Researcher: The target is an immunoglobulin subtype domain-containing protein from Octopus: MIPCSYITVNEGTWHSFRLSTKLLLLLTMMMMMMKSPYTSATIEMEILPREGFTFEEHEAINISCRSNLSNPDSFVLIRNGTKIVHMEYDKISNYFKAIKDTNNFQCYAYKQANFFEFSCTKMNLTCDDATSYICSVNNTYDSSPKTIPAKSS

The starting minibinder is: MEDKEFYIELTAEDYADFMEWFELLNKAKSPEAKEKLKRIKKYLMSGSPEGRKEFKKLLKEFKKEQ

In silico complex, binder last:
């Protein structure tokens, strides 16, 4: 496993990142409250491990996107501006299927009475995974972006 | 056709077990434990009821050993 030593994200910028992350979370919450009238969809994303990953300690990351839509038709995960997962609901099988290559992500759908959750795990972490993610539901509702860093140990 | 189907709807119990597997994988210290967890995950990837049952059983056994 090659450390991301030539990527500046792993050094002194992390102090700035920690502060920016808290500010970003606060702004994201405010934006969601302002965007969310009684009938609009909300898309909430969580990335684990929450504090970032190291190649020595972590085998995988998980990206979960929760939607309050009752019957979502599609889910897209975007990594650094590139679609890396695209799933669509298949009426024949009654569950979501990948439309194309999933870029080593494995995703599951989880339905509850008042939300749908899409949970994606990637193993074999690389430096490309330490970046910003957005999920999109029904090609209409996007989460706020979230970033996960790669940390040095 | 060449992509595996990984997009299975999980029950609440199965999803909780999957997330616990994820946490255990990232906490495992030894290569042996990591490889055992990776083998265990393959049963969930099968998507069958039998695979999900085996995944749950093996995960419980793994936790008992730790």
């Amino acid at each position: 496993m090659i450390p991301c030593s030539y990527i500046t994200v792993n050094e002194g910028t992390w102090h700035s990142f920690r502060l920016s992350t808290k500010l970003l979370l606060l702004l994201t919450m405010m934006m969601m409250m302002m965007k969310s009238p009684y009938t609009s969809a909300t898309i909430e994303m969580e990335i684990l491990p929450r504090e970032g990953f190291t190649f020595e300690e972590h085998e995988a990351i998980n990206i979960s996107c929760r939607s309050n839509l009752s019957n979502p038709d599609s889910f897209v995960l975007i990594r650094n501006g590139t679609k890396i997962v695209h799933m669509e609901y298949d009426k024949i099988s009654n569950y979501f299927k990948a439309i194309k290559d999933t870029n080593n992500f494995q995703c599951y759908a989880y339905k509850q009475a008042n939300f749908f959750e899409f949970s994606c795990t990637k193993m074999n972490l690389t430096c490309d995974d330490a970046t910003s993610y957005i999920c999109s539901v029904n090609n209409t509702y996007d989460s706020s972006p979230k970033t996960i860093p790669a940390k040095s140990s | 056709m060449e992509d595996k189907e990984f997009y299975i709807e999980l029950t609440a119990e199965d999803y909780a077990d999957f997330m616990e597997w994820f946490e255990l994988l990232n906490k495992a210290k030894s290569p042996e434990a990591k490889e055992k967890l990776k083998r265990i995950k393959k049963y969930l990837m099968s998507g069958s009821p039998e695979g999900r049952k085996e995944f749950k059983k093996l995960l419980k056994e793994f936790k008992k050993e730790q």

Modeller: All structures and effects on binding here are a prediction model's presumably reasonable guesses, not measurements.

Researcher: What happens with binder mutations Ala12Met and Leu44Met? The original residues rest on target Tyr110 and Tyr108, respectively.

Modeller: The mutant performs about like its parent in silico and is set aside. Each methionine meets the same tyrosine as before, so the longer chains apparently add little.

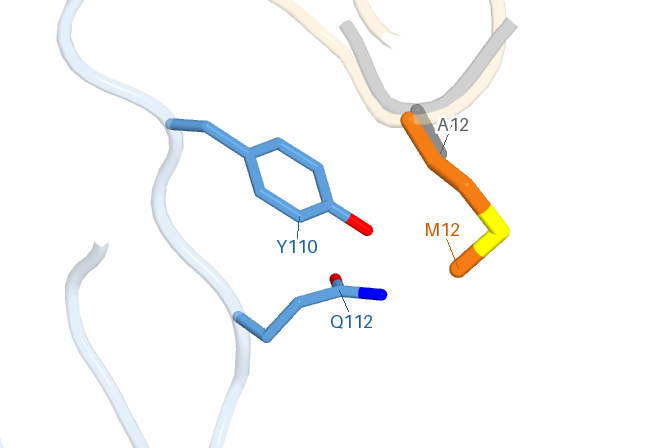
Ala12Met near target Tyr110 and Gln112, with the old side chain gray, the new one orange and target residues blue. Throughout, dashed lines are the polar contacts of just the one model drawn; some don't hold up in repeat predictions, and the text doesn't count them.

Researcher: And Glu5Gln with Phe22Trp? Glu5 hydrogen-bonds to target Tyr95, while Phe22, in the first helix, nestles among target Leu48, Ala60, Ile61 and Asn62.

Modeller: This is a far poorer predicted binder, with no reliable placement on the target. Tryptophan may be too bulky there, but the mutations aren't separated.

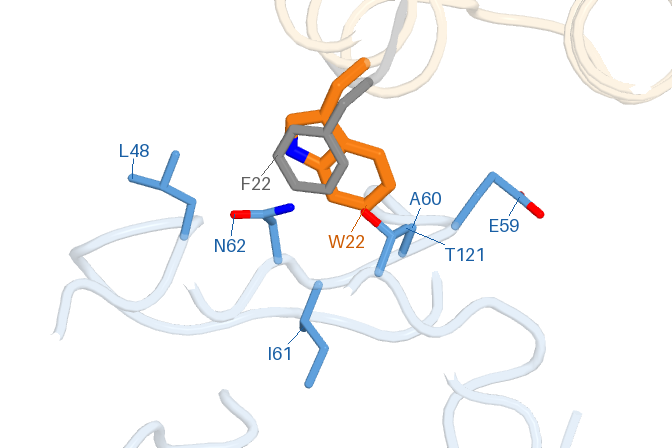
Phe22Trp overlaid on the parent's pose, near target Leu48, Ala60, Ile61 and Asn62.

Researcher: What about Phe6Tyr, in the binder's opening loop? Phe6 touches target Gln106.

Modeller: Predicted binding is about level, so the parent stays. Tyrosine also reaches target Ala98 and Thr102, without evident benefit.

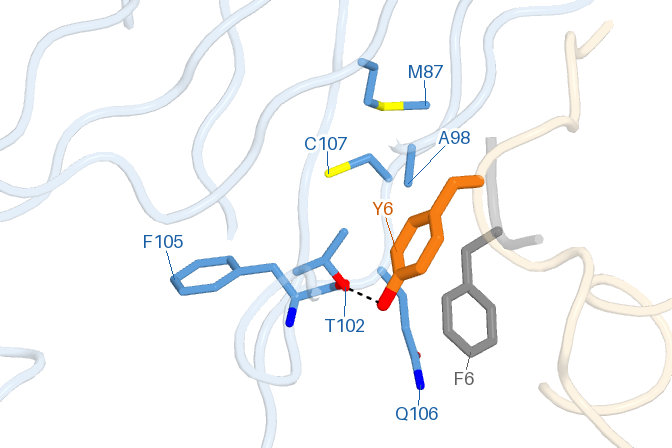
Phe6Tyr beside target Ala98, Thr102 and Gln106.

Researcher: And Phe18Tyr, in the first helix? Phe18 lies against target Tyr108.

Modeller: It outperforms the parent in silico and replaces it. The ring keeps its contact while the added hydroxyl hydrogen-bonds to target Asn62 and Thr121, which probably explains the gain.

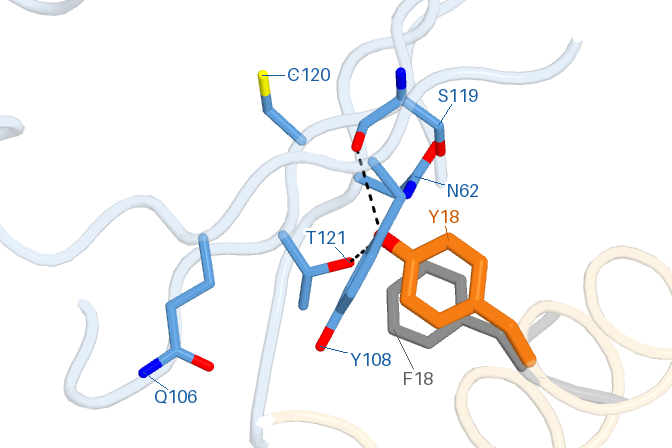
Phe18Tyr among target Asn62, Tyr108 and Thr121.

Researcher: How about Asn26Ser with Leu44Met? Asn26 touches target His58 and hydrogen-bonds to the backbone of target Glu59 and Ala60; Leu44 meets target Tyr108.

Modeller: The pair underperforms badly in silico. Met44 keeps its contact, but Ser26 loses those bonds. Since Leu44Met looked harmless earlier, serine's shorter reach is the likelier cause.

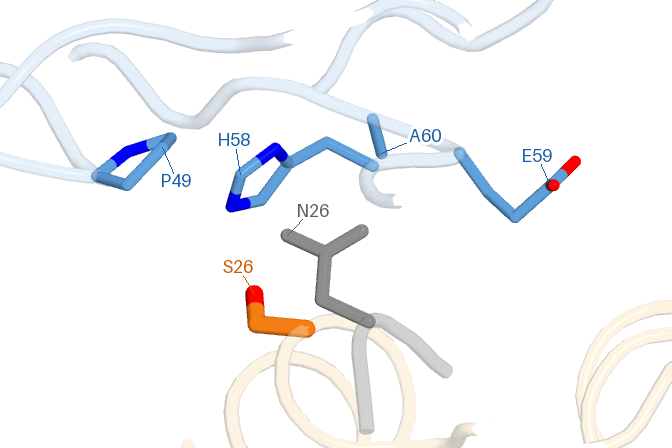
Asn26Ser beside target His58, Glu59 and Ala60.

Researcher: What of Phe22Tyr with Asn26Leu? The old residues cover the target's Leu48 patch and bond to its nearby backbone, respectively.

Modeller: That gives a much poorer predicted binder, with no dependable pose. Leucine's side chain cannot hydrogen-bond, and burying tyrosine's hydroxyl may be costly; either could be responsible.

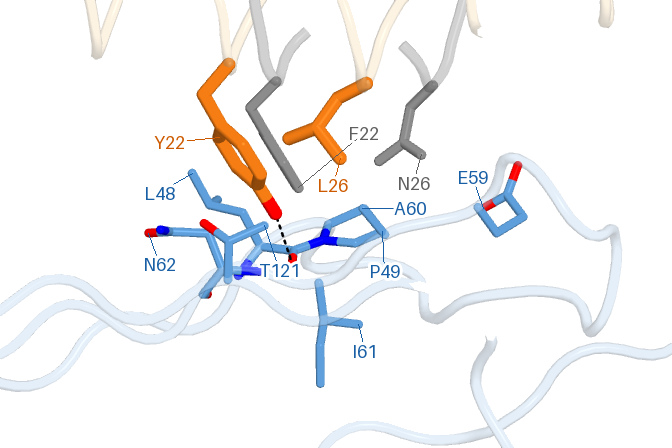
Phe22Tyr and Asn26Leu near target Leu48, Glu59 and Ala60.

Researcher: And Glu5Tyr with Tyr7Ala? In this parent Glu5 only grazes the target around Ala98, and Tyr7 leans on target Met87 and Phe96.

Modeller: This better predicted binder becomes the parent. Tyr5 and Ala7 form backbone-to-backbone hydrogen bonds with target Ala98 and Phe96, respectively. Together the mutations may let the loop settle along that strand.

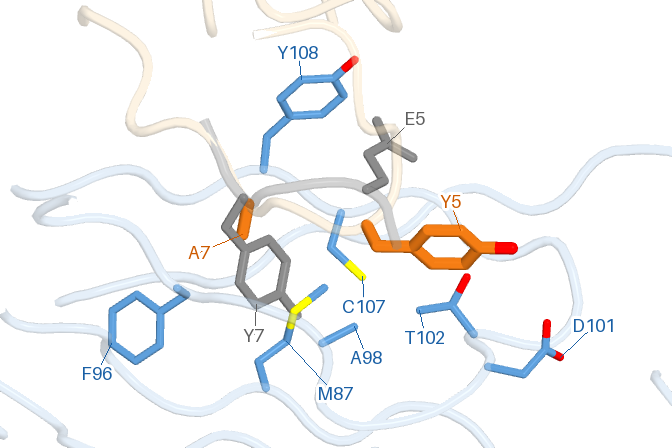
Tyr7Ala and Glu5Tyr beside target Met87, Phe96 and Ala98.

Researcher: What does Tyr15Met do? Tyr15 contacts target Tyr110 and Ser119 and hydrogen-bonds to target Glu117.

Modeller: It underperforms in silico. Methionine preserves the packing but loses the bond, and binder Tyr18 loses its bonds to target Asn62 and Ser119. Tyr15 probably supports this polar network.

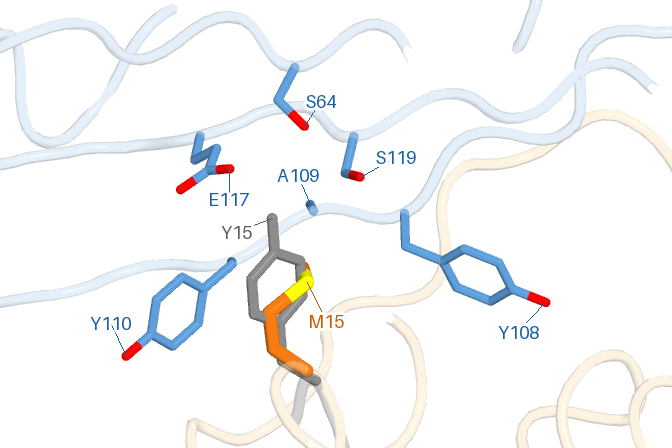
Tyr15Met near target Tyr110, Glu117 and Ser119.

Researcher: Consider Glu2Tyr, Asp3Thr, Phe6Gln and Glu9Ile. Glu2 and Asp3 have no stable partners, Phe6 now touches target Tyr95 and Lys97, and Glu9 meets target Ala109.

Modeller: Together they outperform the parent in silico and are carried forward. Tyr2 stays free, Thr3's backbone bonds to target Gln106, Gln6 bonds to target Tyr95, and Ile9 adds hydrophobic contact with target Phe116. Any of these contacts could contribute.

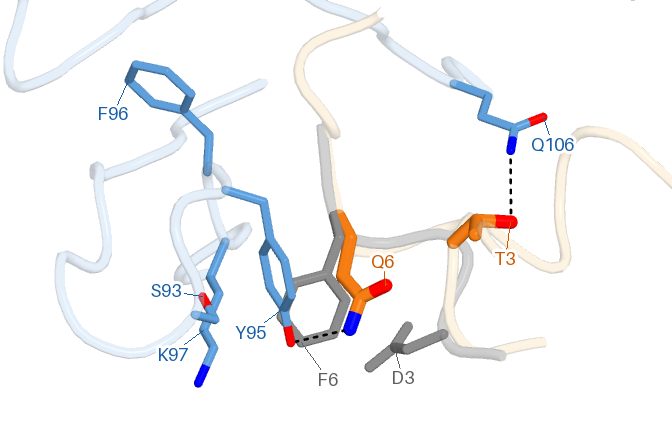
Phe6Gln and Asp3Thr near target Tyr95, Lys97 and Gln106.

Researcher: And Ala12Met with Asn26Asp? Ala12 touches target Tyr110, and Asn26 holds the target backbone at Glu59 and Ala60.

Modeller: The result is a poorer predicted binder. Met12 keeps its contact, but Asp26 loses the backbone bonds and lies near target Glu51. Ala12Met seemed neutral before, so lost bonding and charge repulsion are the likely causes.

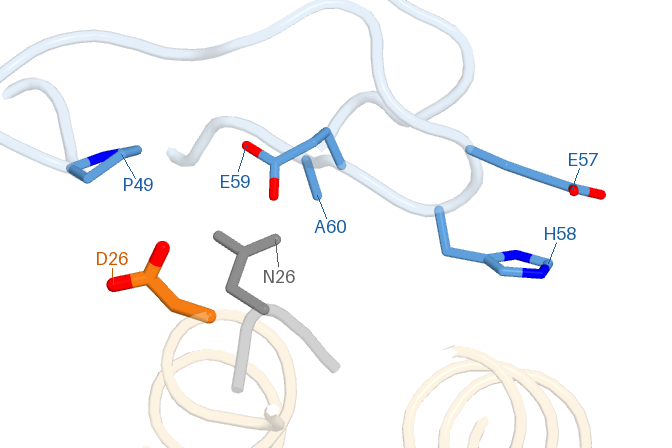
Asn26Asp beside target Pro49, Glu59 and Ala60.

Researcher: What about Lys4Asn with Lys34Tyr? Lys4 skims the target around Phe105, while Lys34, in the second helix, forms a salt bridge with target Glu59.

Modeller: In silico, this mutant underperforms by a wide margin. Asn4 remains peripheral, and Tyr34 touches target His58 and Met123 instead. Losing the charge pair plausibly hurts, though hydrogen bonds also disappear elsewhere.

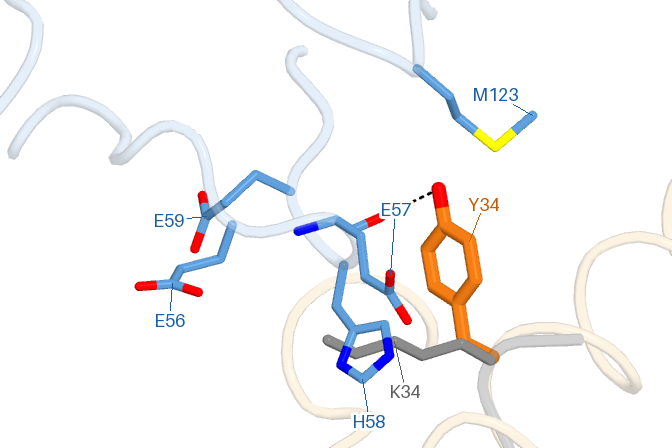
Lys34Tyr near target His58, Glu59 and Met123.

Researcher: Take Tyr18Glu, Met19Lys, Leu25Gln and Lys38Glu. Tyr18 bonds to target Asn62, Ser119 and Thr121, and Met19 touches that asparagine. Leu25 and Lys38 meet target Glu59 and Met123, with Lys38 forming a salt bridge.

Modeller: They make a far poorer predicted binder. Lys19 gains a salt bridge to target Glu117, and Gln25 and Glu38 bond to target His58. That apparently cannot offset losing Tyr18's bonds and Lys38's bridge.

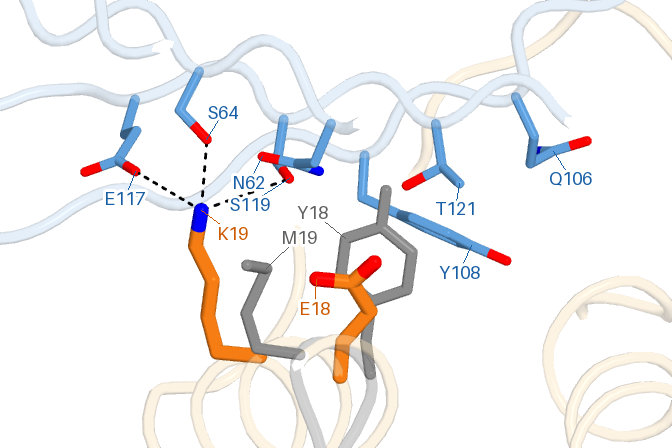
Tyr18Glu and Met19Lys among target Asn62, Tyr108 and Glu117.

Researcher: And Ala7Pro with Lys38Pro? Ala7 pairs with the backbone of target Phe96, and Lys38 with the charge of target Glu59.

Modeller: This mutant underperforms severely in silico. Both interactions vanish. Proline lacks a backbone amide hydrogen, so it may disrupt both the loop's pairing and the second helix.

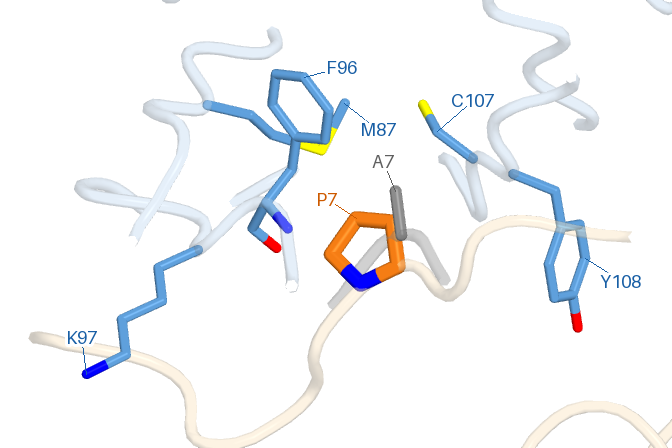
Ala7Pro beside target Met87 and Phe96.

Researcher: How do Phe22Ala and Met45Thr fare? Phe22 fills the patch around target Leu48 and Ile61; Met45 touches target Gln106.

Modeller: The mutant is a much poorer predicted binder. Thr45 keeps its contact and adds a backbone hydrogen bond to target Tyr108, but Ala22 merely brushes target Asn62. The vacated hydrophobic patch is the likelier problem.

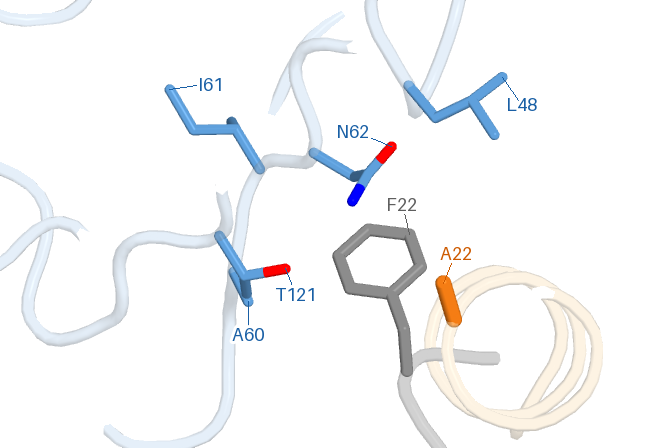
Phe22Ala near target Leu48, Ile61 and Asn62.

Researcher: What of Ile9Trp with Tyr18Leu? Ile9 touches target Ala109 and Phe116, while Tyr18 makes its hydrogen bonds beside target Tyr108.

Modeller: They underperform heavily in silico. Trp9 spreads onto target Tyr95 and Phe96, while Leu18 retains only the Tyr108 contact. The missing hydroxyl may matter, or tryptophan may disturb the loop.

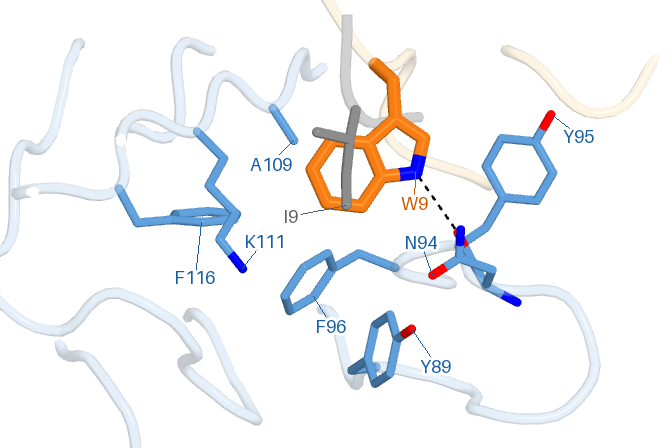
Ile9Trp among target Tyr95, Phe96, Ala109 and Phe116.

Researcher: And Ala7Leu, Ile9Ser, Tyr15Phe and Asn26Gln? The old residues engage target Phe96, Phe116, Glu117 and the backbone around Ala60, respectively.

Modeller: That is a far poorer predicted binder, and its placement is uncertain. Crowding, reduced hydrophobic contact or lost hydrogen bonds could each contribute.

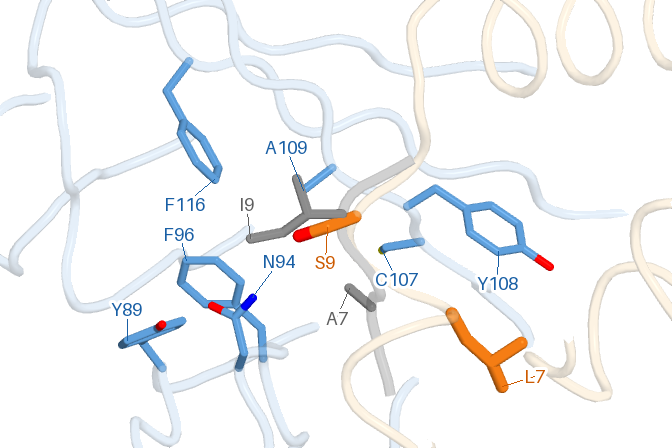
Ala7Leu and Ile9Ser overlaid on the parent's pose, near target Phe96, Ala109 and Phe116.

Researcher: What about Tyr5Phe, Ala12Lys, Tyr15Ser and Phe22Tyr? The originals meet target Ala98, Tyr110, Glu117 and the Leu48 patch, respectively.

Modeller: The combination greatly underperforms in silico. No trustworthy pose emerges to explain why, though Phe22Tyr also appeared in an earlier mutant that lacked one.

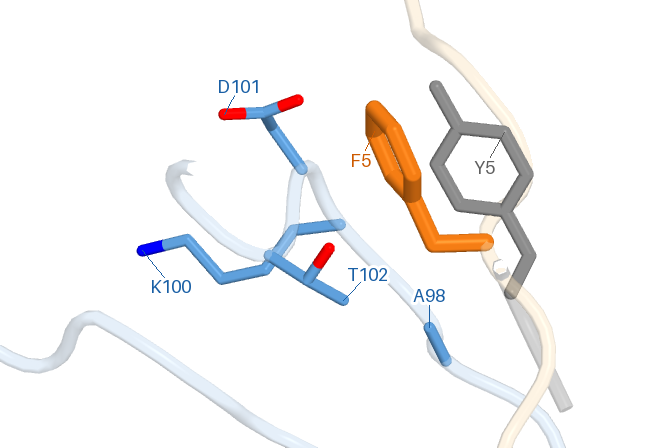
Tyr5Phe overlaid on the parent's pose, near target Ala98 and Thr102.

Researcher: And Ile9Val with Tyr18Phe? Ile9 reaches target Ala109 and Phe116; Tyr18 bonds to target Asn62, Ser119 and Thr121.

Modeller: These small changes yield a much poorer predicted binder. Val9 no longer reaches Phe116, and Phe18 cannot make those bonds. This fits the hydroxyl's earlier benefit, although valine may share the blame.

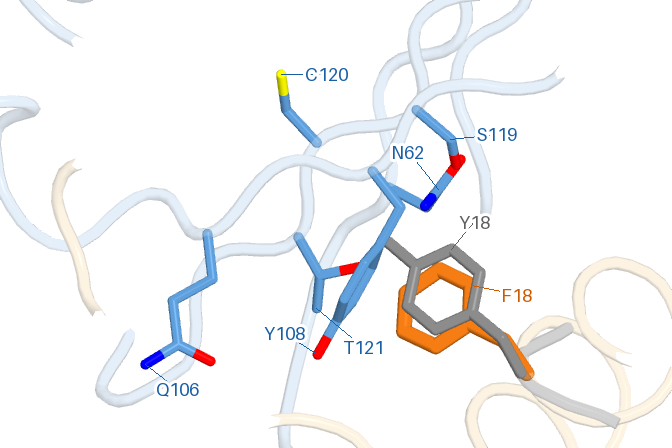
Tyr18Phe among target Asn62, Tyr108, Ser119 and Thr121.

Researcher: How about Leu44Phe with Phe62Ile? Leu44 touches target Tyr108, while binder Phe62, in the third helix, has no lasting target contact.

Modeller: This mutant outperforms the parent in silico and is kept. Phe44 still meets Tyr108, and binder Lys34 gains a bond to target Glu57's backbone, though binder Tyr18 loses its bonds to target Asn62 and Ser119. Aromatic packing may help, but the contacts don't settle the cause.

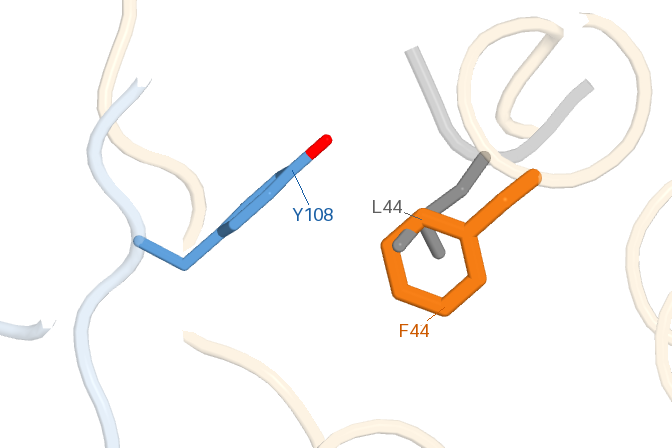
Leu44Phe beside target Tyr108.

Researcher: Which design is best overall?

Modeller: That one, a far better predicted binder than the start: MYTKYQAIILTAEDYADYMEWFELLNKAKSPEAKEKLKRIKKYFMSGSPEGRKEFKKLLKEIKKEQ

It carries Glu2Tyr, Asp3Thr, Glu5Tyr, Phe6Gln, Tyr7Ala, Glu9Ile, Phe18Tyr, Leu44Phe and Phe62Ile, and its interface is modelled with confidence.

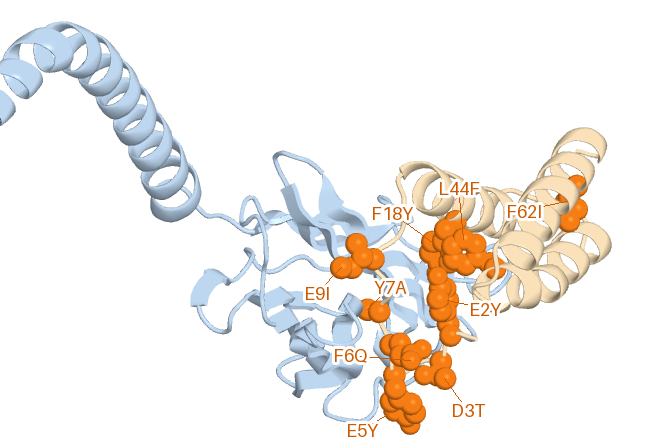
The final complex, with the target pale blue, the binder pale orange and side chains that differ from the start as orange spheres.

Researcher: What does this target want from a binder?

Modeller: The predictions favor a loop that pairs backbone to backbone with the target's strands: binder position 5 with target Ala98, 7 with Phe96, and 8 and 10 with Ala109. The favored loop has a small alanine at 7, a polar glutamine at 6 and a hydrophobic isoleucine at 9, though each arrived with other mutations.

In the binder's first helix, single mutations support tyrosines at 15 and 18, which combine ring packing with hydrogen bonds to target Glu117 and Thr121. Combined mutations suggest keeping binder Phe22 on the hydrophobic patch, Asn26 against the target backbone, and Lys34 and Lys38 beside the target's acidic Glu59. Binder position 44 accepts several hydrophobic side chains against target Tyr108.

The predictions disfavor mutants that remove those tyrosine hydroxyls, resize Phe22, replace Asn26, give up the lysines' charge, or put proline into the paired loop and second helix.